# Side-chain changes in a nanobody against a DUF4242 protein

A site built largely from β-strands poses a mixed chemical problem: a binder must cover nonpolar side chains while satisfying the backbone groups and charged residues beside them. Here the site belongs to a DUF4242 domain-containing protein from *Mycolicibacterium*, and the binder is a nanobody. All structures and binding outcomes are computer predictions, not measurements.

Target sequence: MSNTALGDSCYLVEWYRREVTARPLDETVAKLDSAIEAMRAEGSAVRLLVALTARSDQVLYSVFAASSPDAVRQACERAGLPVERLTAGIEISHDMRAVSQ

Starting nanobody: QVQLQESGGGLEQPGGSLRLSCATSGVILNAFLLGWYRQAPGKQRELVATFIMGRFIIYADFVEGRFTISRDNAKNTVYLQMNGLRPEDTAVYYCHAAVPNGGGDDLTTYWGQGTQVTVSS

Computed backbone of the complex, before any changes:
Amino acid sequence: MSNTALGDSCYLVEWYRREVTARPLDETVAKLDSAIEAMRAEGSAVRLLVALTARSDQVLYSVFAASSPDAVRQACERAGLPVERLTAGIEISHDMRAVSQ
Amino acid sequence: QVQLQESGGGLEQPGGSLRLSCATSGVILNAFLLGWYRQAPGKQRELVATFIMGRFIIYADFVEGRFTISRDNAKNTVYLQMNGLRPEDTAVYYCHAAVPNGGGDDLTTYWGQGTQVTVSS
């Protein structure tokens, strides 16, 4: 990891509203990808790492890598998917993955 | 099939500590999420802390550095160390895993039975 580390921070976004969770995941991912590409063309560093649905719990999860939570919120807004829950996280170092706290 | 069993809840004073354990059985190495949610009476279940894809740790904002998630892969156990407990932390705490179900974009979720944490006011 360099000193100018990319958005090493990750962001978990959760959507619970039925109008989001009931839609085909492919459609939702396409909207997010389109927003992210537009933002990247404007110089914003946002990437969608994964999106997965837990249908039994009626929740859509997405994980983003980004420089700030505002960038994630903006991508979601542009995609027509206002964030419901956004939680910032950090990438586990190699040493942390091997060690119990 | 995956089974999750929590322990370590109880009654504590404000400022006190508790350590929750979740014994897991089954295949959790490829879990998308593995961690803890909580639910207080009359409230929605909410994320407390989780590992994501084995690469990231997430803590909810309300944790404010007071809780630490960890795991012991040899024992198939996930822990939540809870320090600086507050009355607002009173809830049932659930161990949670979300595992890809092989077909692509969907998850199978597993929940423990829950362990009660009560912090007196």
């Amino acid at each position: 990891m360099s000193n100018t580390a990319l958005g090493d921070s990750c962001y978990l976004v959760e959507w619970y509203r039925r109008e989001v969770t009931a839609r085909p995941l492919d459609e939702t991912v396409a909207k997010l990808d389109s927003a992210i590409e537009a933002m990247r063309a404007e110089g914003s560093a946002v990437r969608l790492l994964v999106a997965l649905t837990a249908r039994s719990d009626q929740v859509l999860y997405s994980v983003f890598a980004a420089s700030s939570p505002d960038a994630v919120r903006q991508a979601c807004e542009r995609a027509g998917l206002p964030v419901e829950r956004l939680t910032a996280g950090i990438e586990i170092s190699h040493d942390m993955r091997a060690v119990s706290q | 099939q995956v089974q999750l069993q929590e322990s370590g809840g109880g009654l504590e004073q404000p400022g006190g500590s508790l350590r929750l354990s979740c014994a897991t059985s089954g295949v959790i190495l490829n879990a998308f999420l593995l961690g803890w949610y909580r639910q207080a009476p009359g409230k929605q279940r909410e994320l407390v802390a989780t590992f994501i894809m084995g690469r990231f740790i997430i803590y909810a904002d309300f944790v404010e550095g007071r809780f630490t998630i960890s795991r012991d892969n040899a024992k198939n156990t996930v822990y939540l160390q809870m320090n600086g407990l507050r009355p607002e932390d009173t809830a049932v705490y659930y161990c949670h895993a979300a595992v890809p179900n092989g077909g692509g974009d969907d998850l199978t979720t597993y929940w423990g039975q829950g362990t009660q944490v009560t912090v007196s006011s």

Numbering is sequential along each chain and follows no antibody scheme. Each trial is compared with the baseline, the best design so far, which is initially the starting nanobody.

## Trial 1. G54L and T109N

Binder Gly54, in CDR2, grazes target Ile92 and Arg97, while binder Thr109, in CDR3, hydrogen-bonds to target Ser56 and Asp57. The modelled interface deteriorates.

Leu54 only brushes target Met96. Asn109 bonds to target Asp57 and Tyr61, but binder Trp111 loses its bond to Asp57. These contacts do not clearly explain the decline.

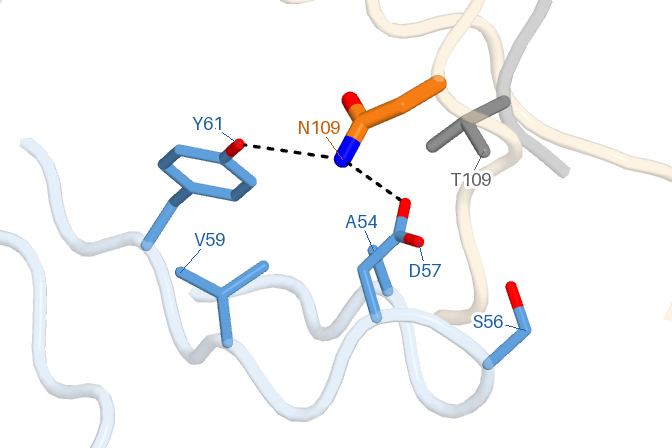
T109N near target Ser56, Asp57 and Tyr61, with the old side chain gray, the new one orange and target residues blue. Each close-up shows one of several predicted models, with close polar atoms joined by dashes; the description keeps to bonds found in a majority of the models.

## Trial 2. M53F and F56L

In CDR2, Met53 rests against target Val50, and Phe56 against target Cys10, Leu49, Ile90 and Glu91. The pair is predicted to be tolerated, without displacing the baseline.

Phe53 still meets target Val50, whereas Leu56 reaches only target Cys10, suggesting that the broad contact at position 56 is dispensable.

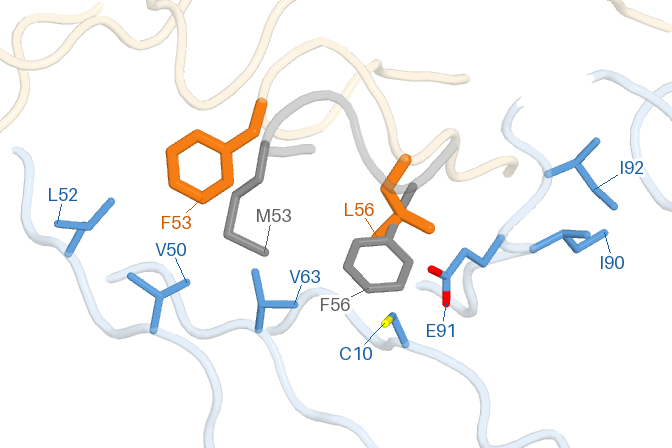
M53F and F56L with target Cys10, Val50 and Ile90.

## Trial 3. F56M and L107H

Binder Phe56 now changes with CDR3 Leu107, which lies against target Leu52, Thr53, Ala54 and Tyr61 and pairs with the Thr53 backbone. Predicted binding is about the same.

Met56 contacts target Leu49. His107 keeps the Leu52 contact and backbone pairing, and both it and binder Asp106 add hydrogen bonds to target Thr53. These may offset lost packing, including that of binder Phe32 against target Tyr61.

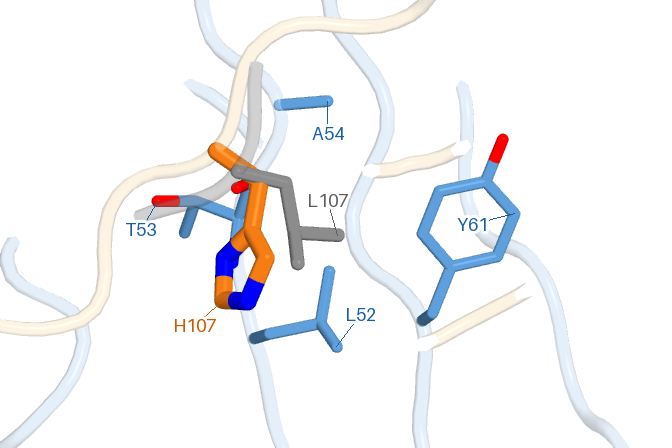
L107H beside target Leu52, Thr53, Ala54 and Tyr61.

## Trial 4. D105V and T109R

Binder Asp105 touches target Leu25, sits near the like-charged Asp26 and pairs with the Thr53 backbone; binder Thr109 bonds to target Ser56 and Asp57. By the model, the variant is far less likely to bind.

It has no reliable placement. A branched valine or a bulky arginine might disturb CDR3, but their effects cannot be separated.

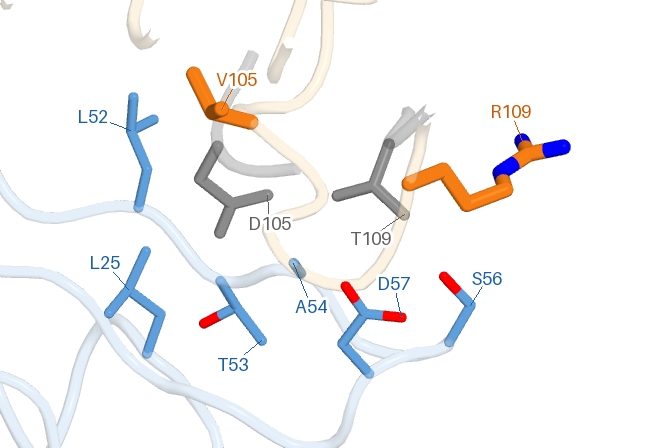
D105V and T109R overlaid on the baseline pose, near target Leu25, Thr53 and Asp57.

## Trial 5. G54L and R55D

Binder Gly54 makes only marginal contact, and its neighbour Arg55 shares a backbone hydrogen bond with target Ile92. The modelled interface holds level.

Leu54 finds no steady partner, and Asp55 merely skims target Ile92, Ser93 and His94. Tolerance of G54L here hints that T109N was the liability in trial 1.

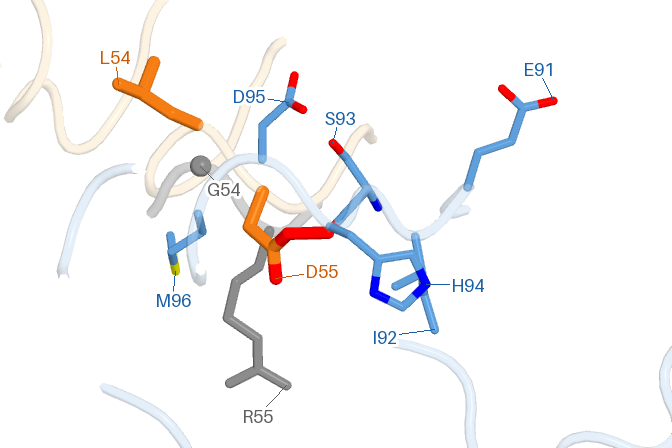
G54L and R55D along target Glu91 to Met96.

## Trial 6. F56V and D105L

Binder Phe56 covers the patch around target Cys10, and binder Asp105 pairs with target Thr53. Replacing both is predicted to be damaging.

Val56 retains only Cys10. Leu105 meets target Leu25 and Leu52 but lacks the backbone bond. Since reduced packing at position 56 is tolerated in trial 2, suspicion leans toward Leu105.

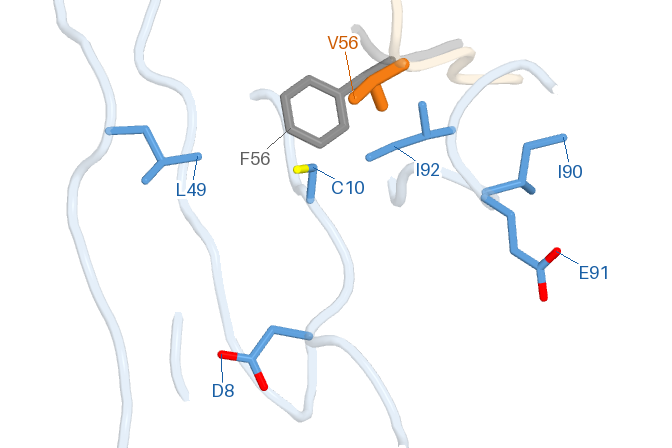
F56V near target Cys10, Leu49, Ile90 and Glu91.

## Trial 7. R55M and I58E

Binder Arg55 pairs with target Ile92, and binder Ile58 nestles among target Cys10, Leu12, Thr87, Ala88 and Gly89. The modelled interface deteriorates sharply.

No dependable binding geometry emerges. Burying a carboxylate in largely nonpolar surroundings is a plausible cost, although R55M may contribute.

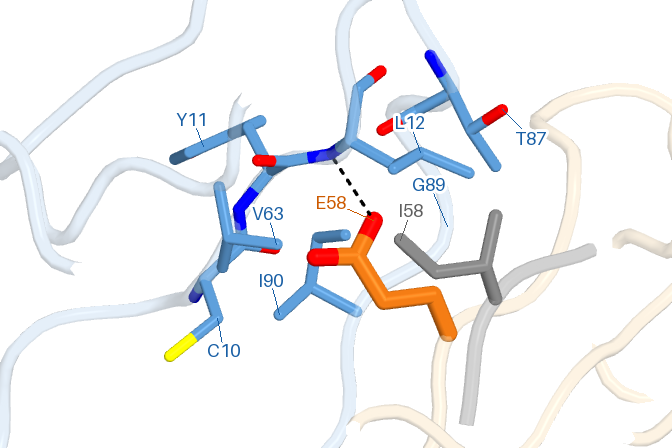
I58E among target Cys10, Leu12, Thr87 and Gly89.

## Trial 8. F32Y and L107R

CDR1 Phe32 sits on target Val50, Leu52, Tyr61 and Val63, sharing Leu52 and Tyr61 with binder Leu107. These changes are predicted to be severely damaging.

The model cannot settle on a pose. Both bring polar groups onto a hydrophobic face, where shedding water is probably costly.

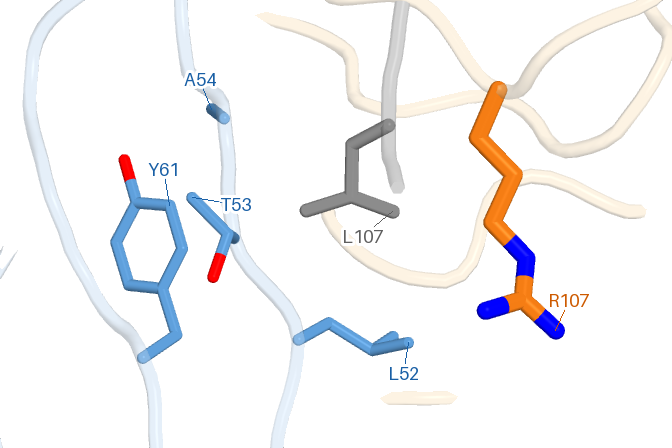
L107R overlaid on the baseline pose, beside target Leu52, Thr53, Ala54 and Tyr61.

## Trial 9. F51I and L107F

Binder Phe51 leans on target Ile92, while binder Leu107 lies along target Leu52 to Ala54. The model rates this variant less likely to bind.

Its placement is uncertain, so contacts offer no explanation. Either the lost ring at 51 or the added bulk at 107 could matter.

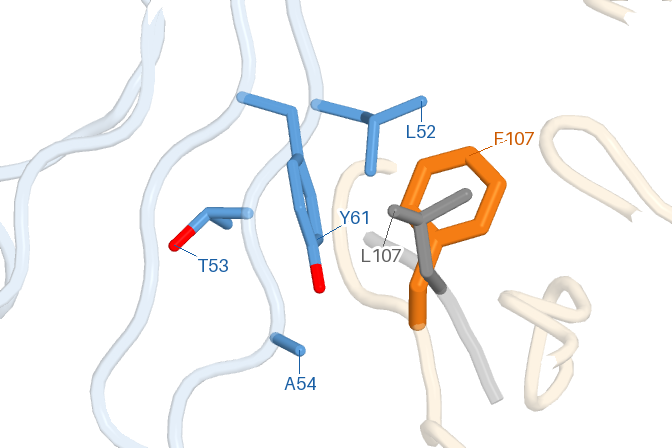
L107F with target Leu52, Thr53, Ala54 and Tyr61.

## Trial 10. L33V and R55N

CDR1 Leu33 contacts target Tyr61, and binder Arg55 bonds to the backbone of target Ile92. A large deterioration of the modelled interface follows.

No trustworthy pose remains. Valine may be too short to reach Tyr61, but the asparagine cannot be excluded as a cause.

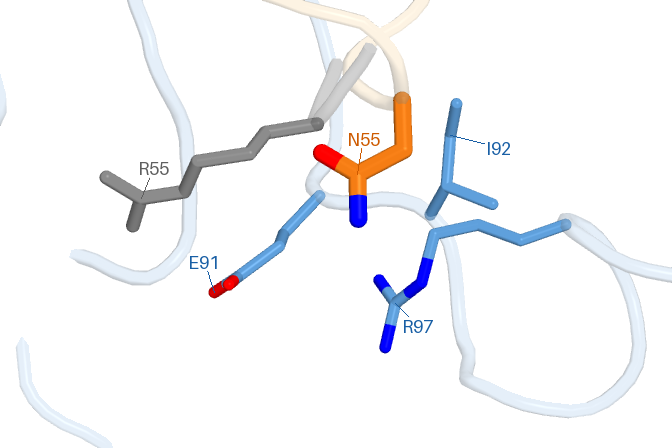
R55N overlaid on the baseline pose, near target Glu91, Ile92 and Arg97.

## Trial 11. F56I and D105N

Binder Phe56 spans target Cys10, Leu49, Ile90 and Glu91, and binder Asp105 lies near target Asp26. The changes are predicted to be tolerated, and the starting nanobody remains the baseline.

Ile56 keeps only Cys10, and binder Met53 leaves target Val50. Asn105 retains the backbone bond to target Thr53 and touches Leu25 and Leu52 there. Relief of charge repulsion may balance the lost packing.

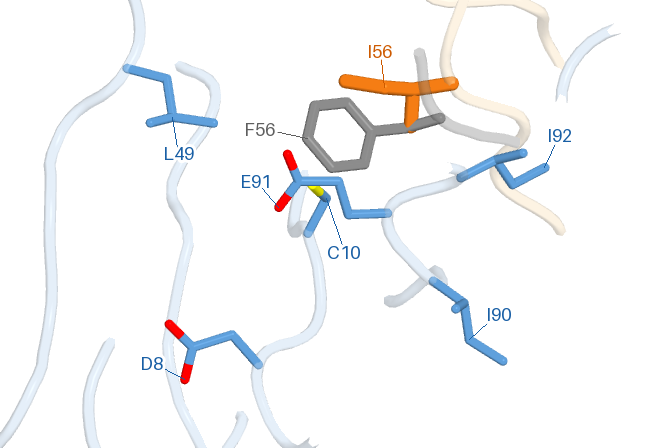
F56I near target Cys10, Leu49, Ile90 and Glu91.

## Trial 12. D105E and T109Q

Binder Asp105 pairs with target Thr53, and binder Thr109 bonds to target Ser56 and Asp57. The modelled interface improves, and both changes enter the baseline.

Glu105 makes only glancing contact. Gln109 lies against target Ala54, Asp57 and Tyr61 and hydrogen-bonds to the latter two, although binder Trp111 loses its Asp57 bond. Asn109 has the same bonding partners in trial 1, so glutamine's longer reach and extra packing may matter, but neither change is tested alone.

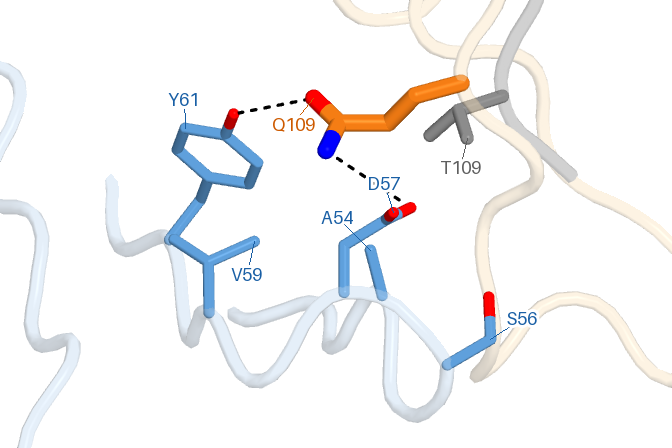
T109Q beside target Ala54, Asp57 and Tyr61.

## Trial 13. R55N and Q109M

In this baseline, binder Arg55 pairs with target Ile92 and touches target Arg97, while binder Gln109 bonds to target Asp57 and Tyr61. Binding becomes much less likely, by the model.

Met109 preserves the packing without the hydrogen bonds. Asn55 loses its backbone bond, and binder Phe56 leaves target Ile90. The missing bonds at 109 may be costly, yet R55N also accompanies the large decline in trial 10.

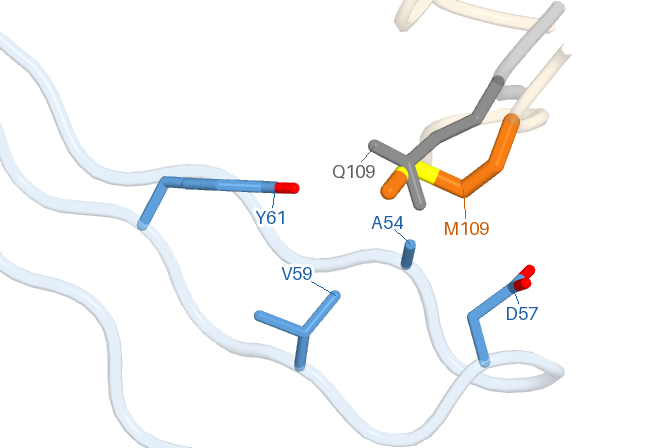
Q109M with target Ala54, Asp57, Val59 and Tyr61.

## Trial 14. I58A and E105N

Binder Ile58 contacts target Leu12, Thr87, Ala88 and Gly89; binder Glu105 grazes target Leu25, Leu52 and Thr53. The pair is predicted to be strongly advantageous and is carried forward.

Asn105 restores the Thr53 backbone bond and settles against Leu25 and Leu52. Ala58 touches the target only lightly, binder Met53 shifts from target Val50 to Val63, and binder Asp106 loses its packing against target Arg55. A neutral residue at 105 may seat CDR3 better, and a smaller one at 58 may let CDR2 adjust; their shares are unknown.

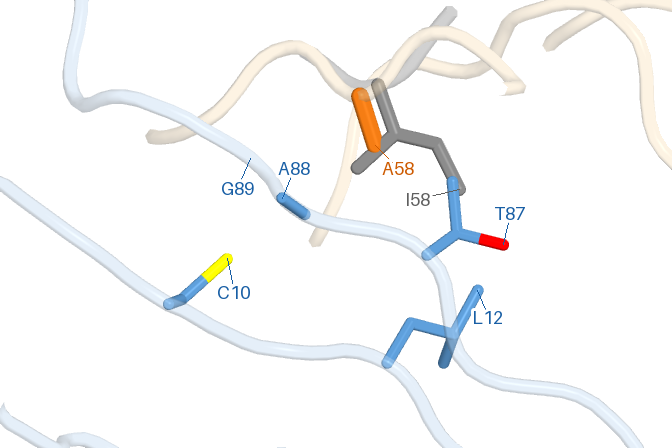
I58A near target Leu12, Thr87, Ala88 and Gly89.

## Trial 15. R55H and D106S

Binder Arg55 now forms a salt bridge with target Glu91 besides pairing with target Ile92. Binder Asp106 scarcely reaches target Thr53 and Arg55. The modelled interface is about as good as before, so the baseline stands.

His55 keeps only the backbone bond, and Ser106 remains peripheral. The salt bridge therefore appears dispensable.

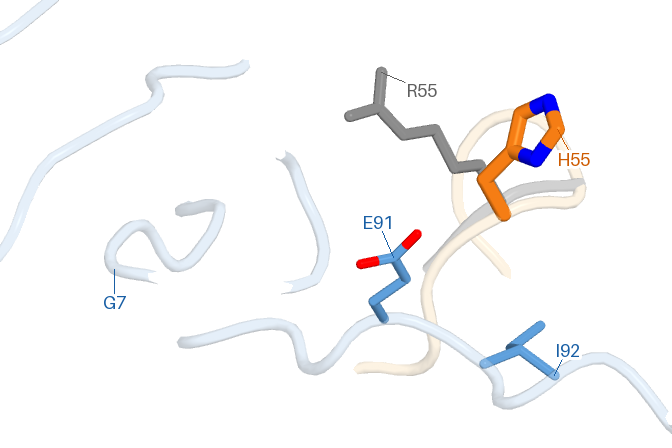
R55H with target Gly7, Glu91 and Ile92.

## Trial 16. Y59D and N105Y

Binder Tyr59 brushes target Thr87 and Ala88, while binder Asn105 engages target Leu25, Leu52 and Thr53. Together the changes are predicted to be tolerated, and they are not retained.

Asp59 stays marginal, and binder Met53 loses target Val63. Tyr105 preserves both packing and backbone pairing, suggesting room for a larger neutral residue.

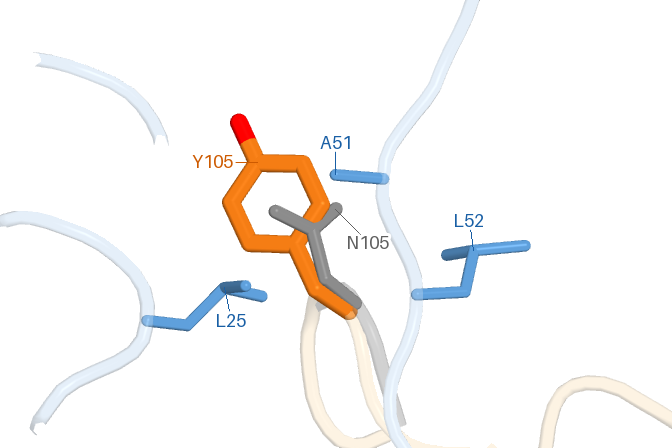
N105Y beside target Leu25, Ala51 and Leu52.

## What the target wants from a binder

The best design comes from trial 14. It carries I58A, D105N and T109Q, has a confidently modelled interface and is predicted to be far more likely to bind than the start.

Final nanobody: QVQLQESGGGLEQPGGSLRLSCATSGVILNAFLLGWYRQAPGKQRELVATFIMGRFIAYADFVEGRFTISRDNAKNTVYLQMNGLRPEDTAVYYCHAAVPNGGGNDLTQYWGQGTQVTVSS

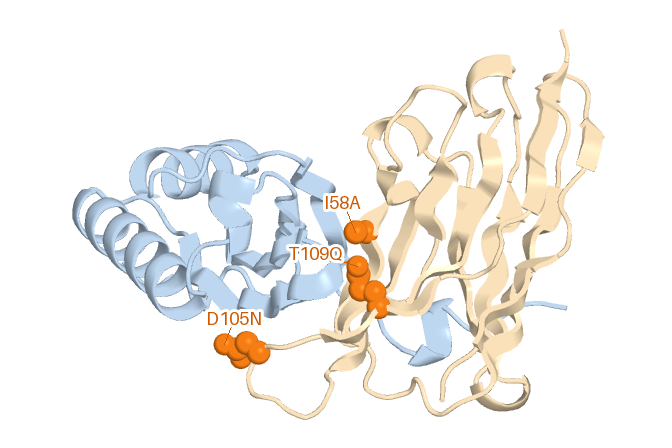
The final complex, with the target pale blue, the binder pale orange and side chains that differ from the start as orange spheres.

The predictions favor nonpolar cover from binder Phe32, Leu33, Ile52 and Leu107 over the face formed by target Leu12, Val50, Leu52, Tyr61 and Val63. Backbone bonds flank this core, joining binder positions 55 and 57 to target Ile92 and Ile90, and binder positions 105 and 107 to target Thr53. Framework Tyr37 and Gln44 add hydrogen bonds to target Glu14 and Arg85.

On the binder, the favored combination is glutamine at 109, bonding to target Asp57 and Tyr61, alanine at 58, and a neutral residue at 105 that preserves backbone pairing, such as asparagine or tyrosine. Position 56 accepts several hydrophobic side chains, and 107 tolerates histidine.

The predictions disfavor variants with glutamate at 58, arginine or phenylalanine at 107, valine or leucine at 105, asparagine or methionine at 55, or asparagine, arginine or methionine at 109, as well as those with F32Y, L33V or F51I. Because every trial pairs two changes, each single-position preference remains an inference.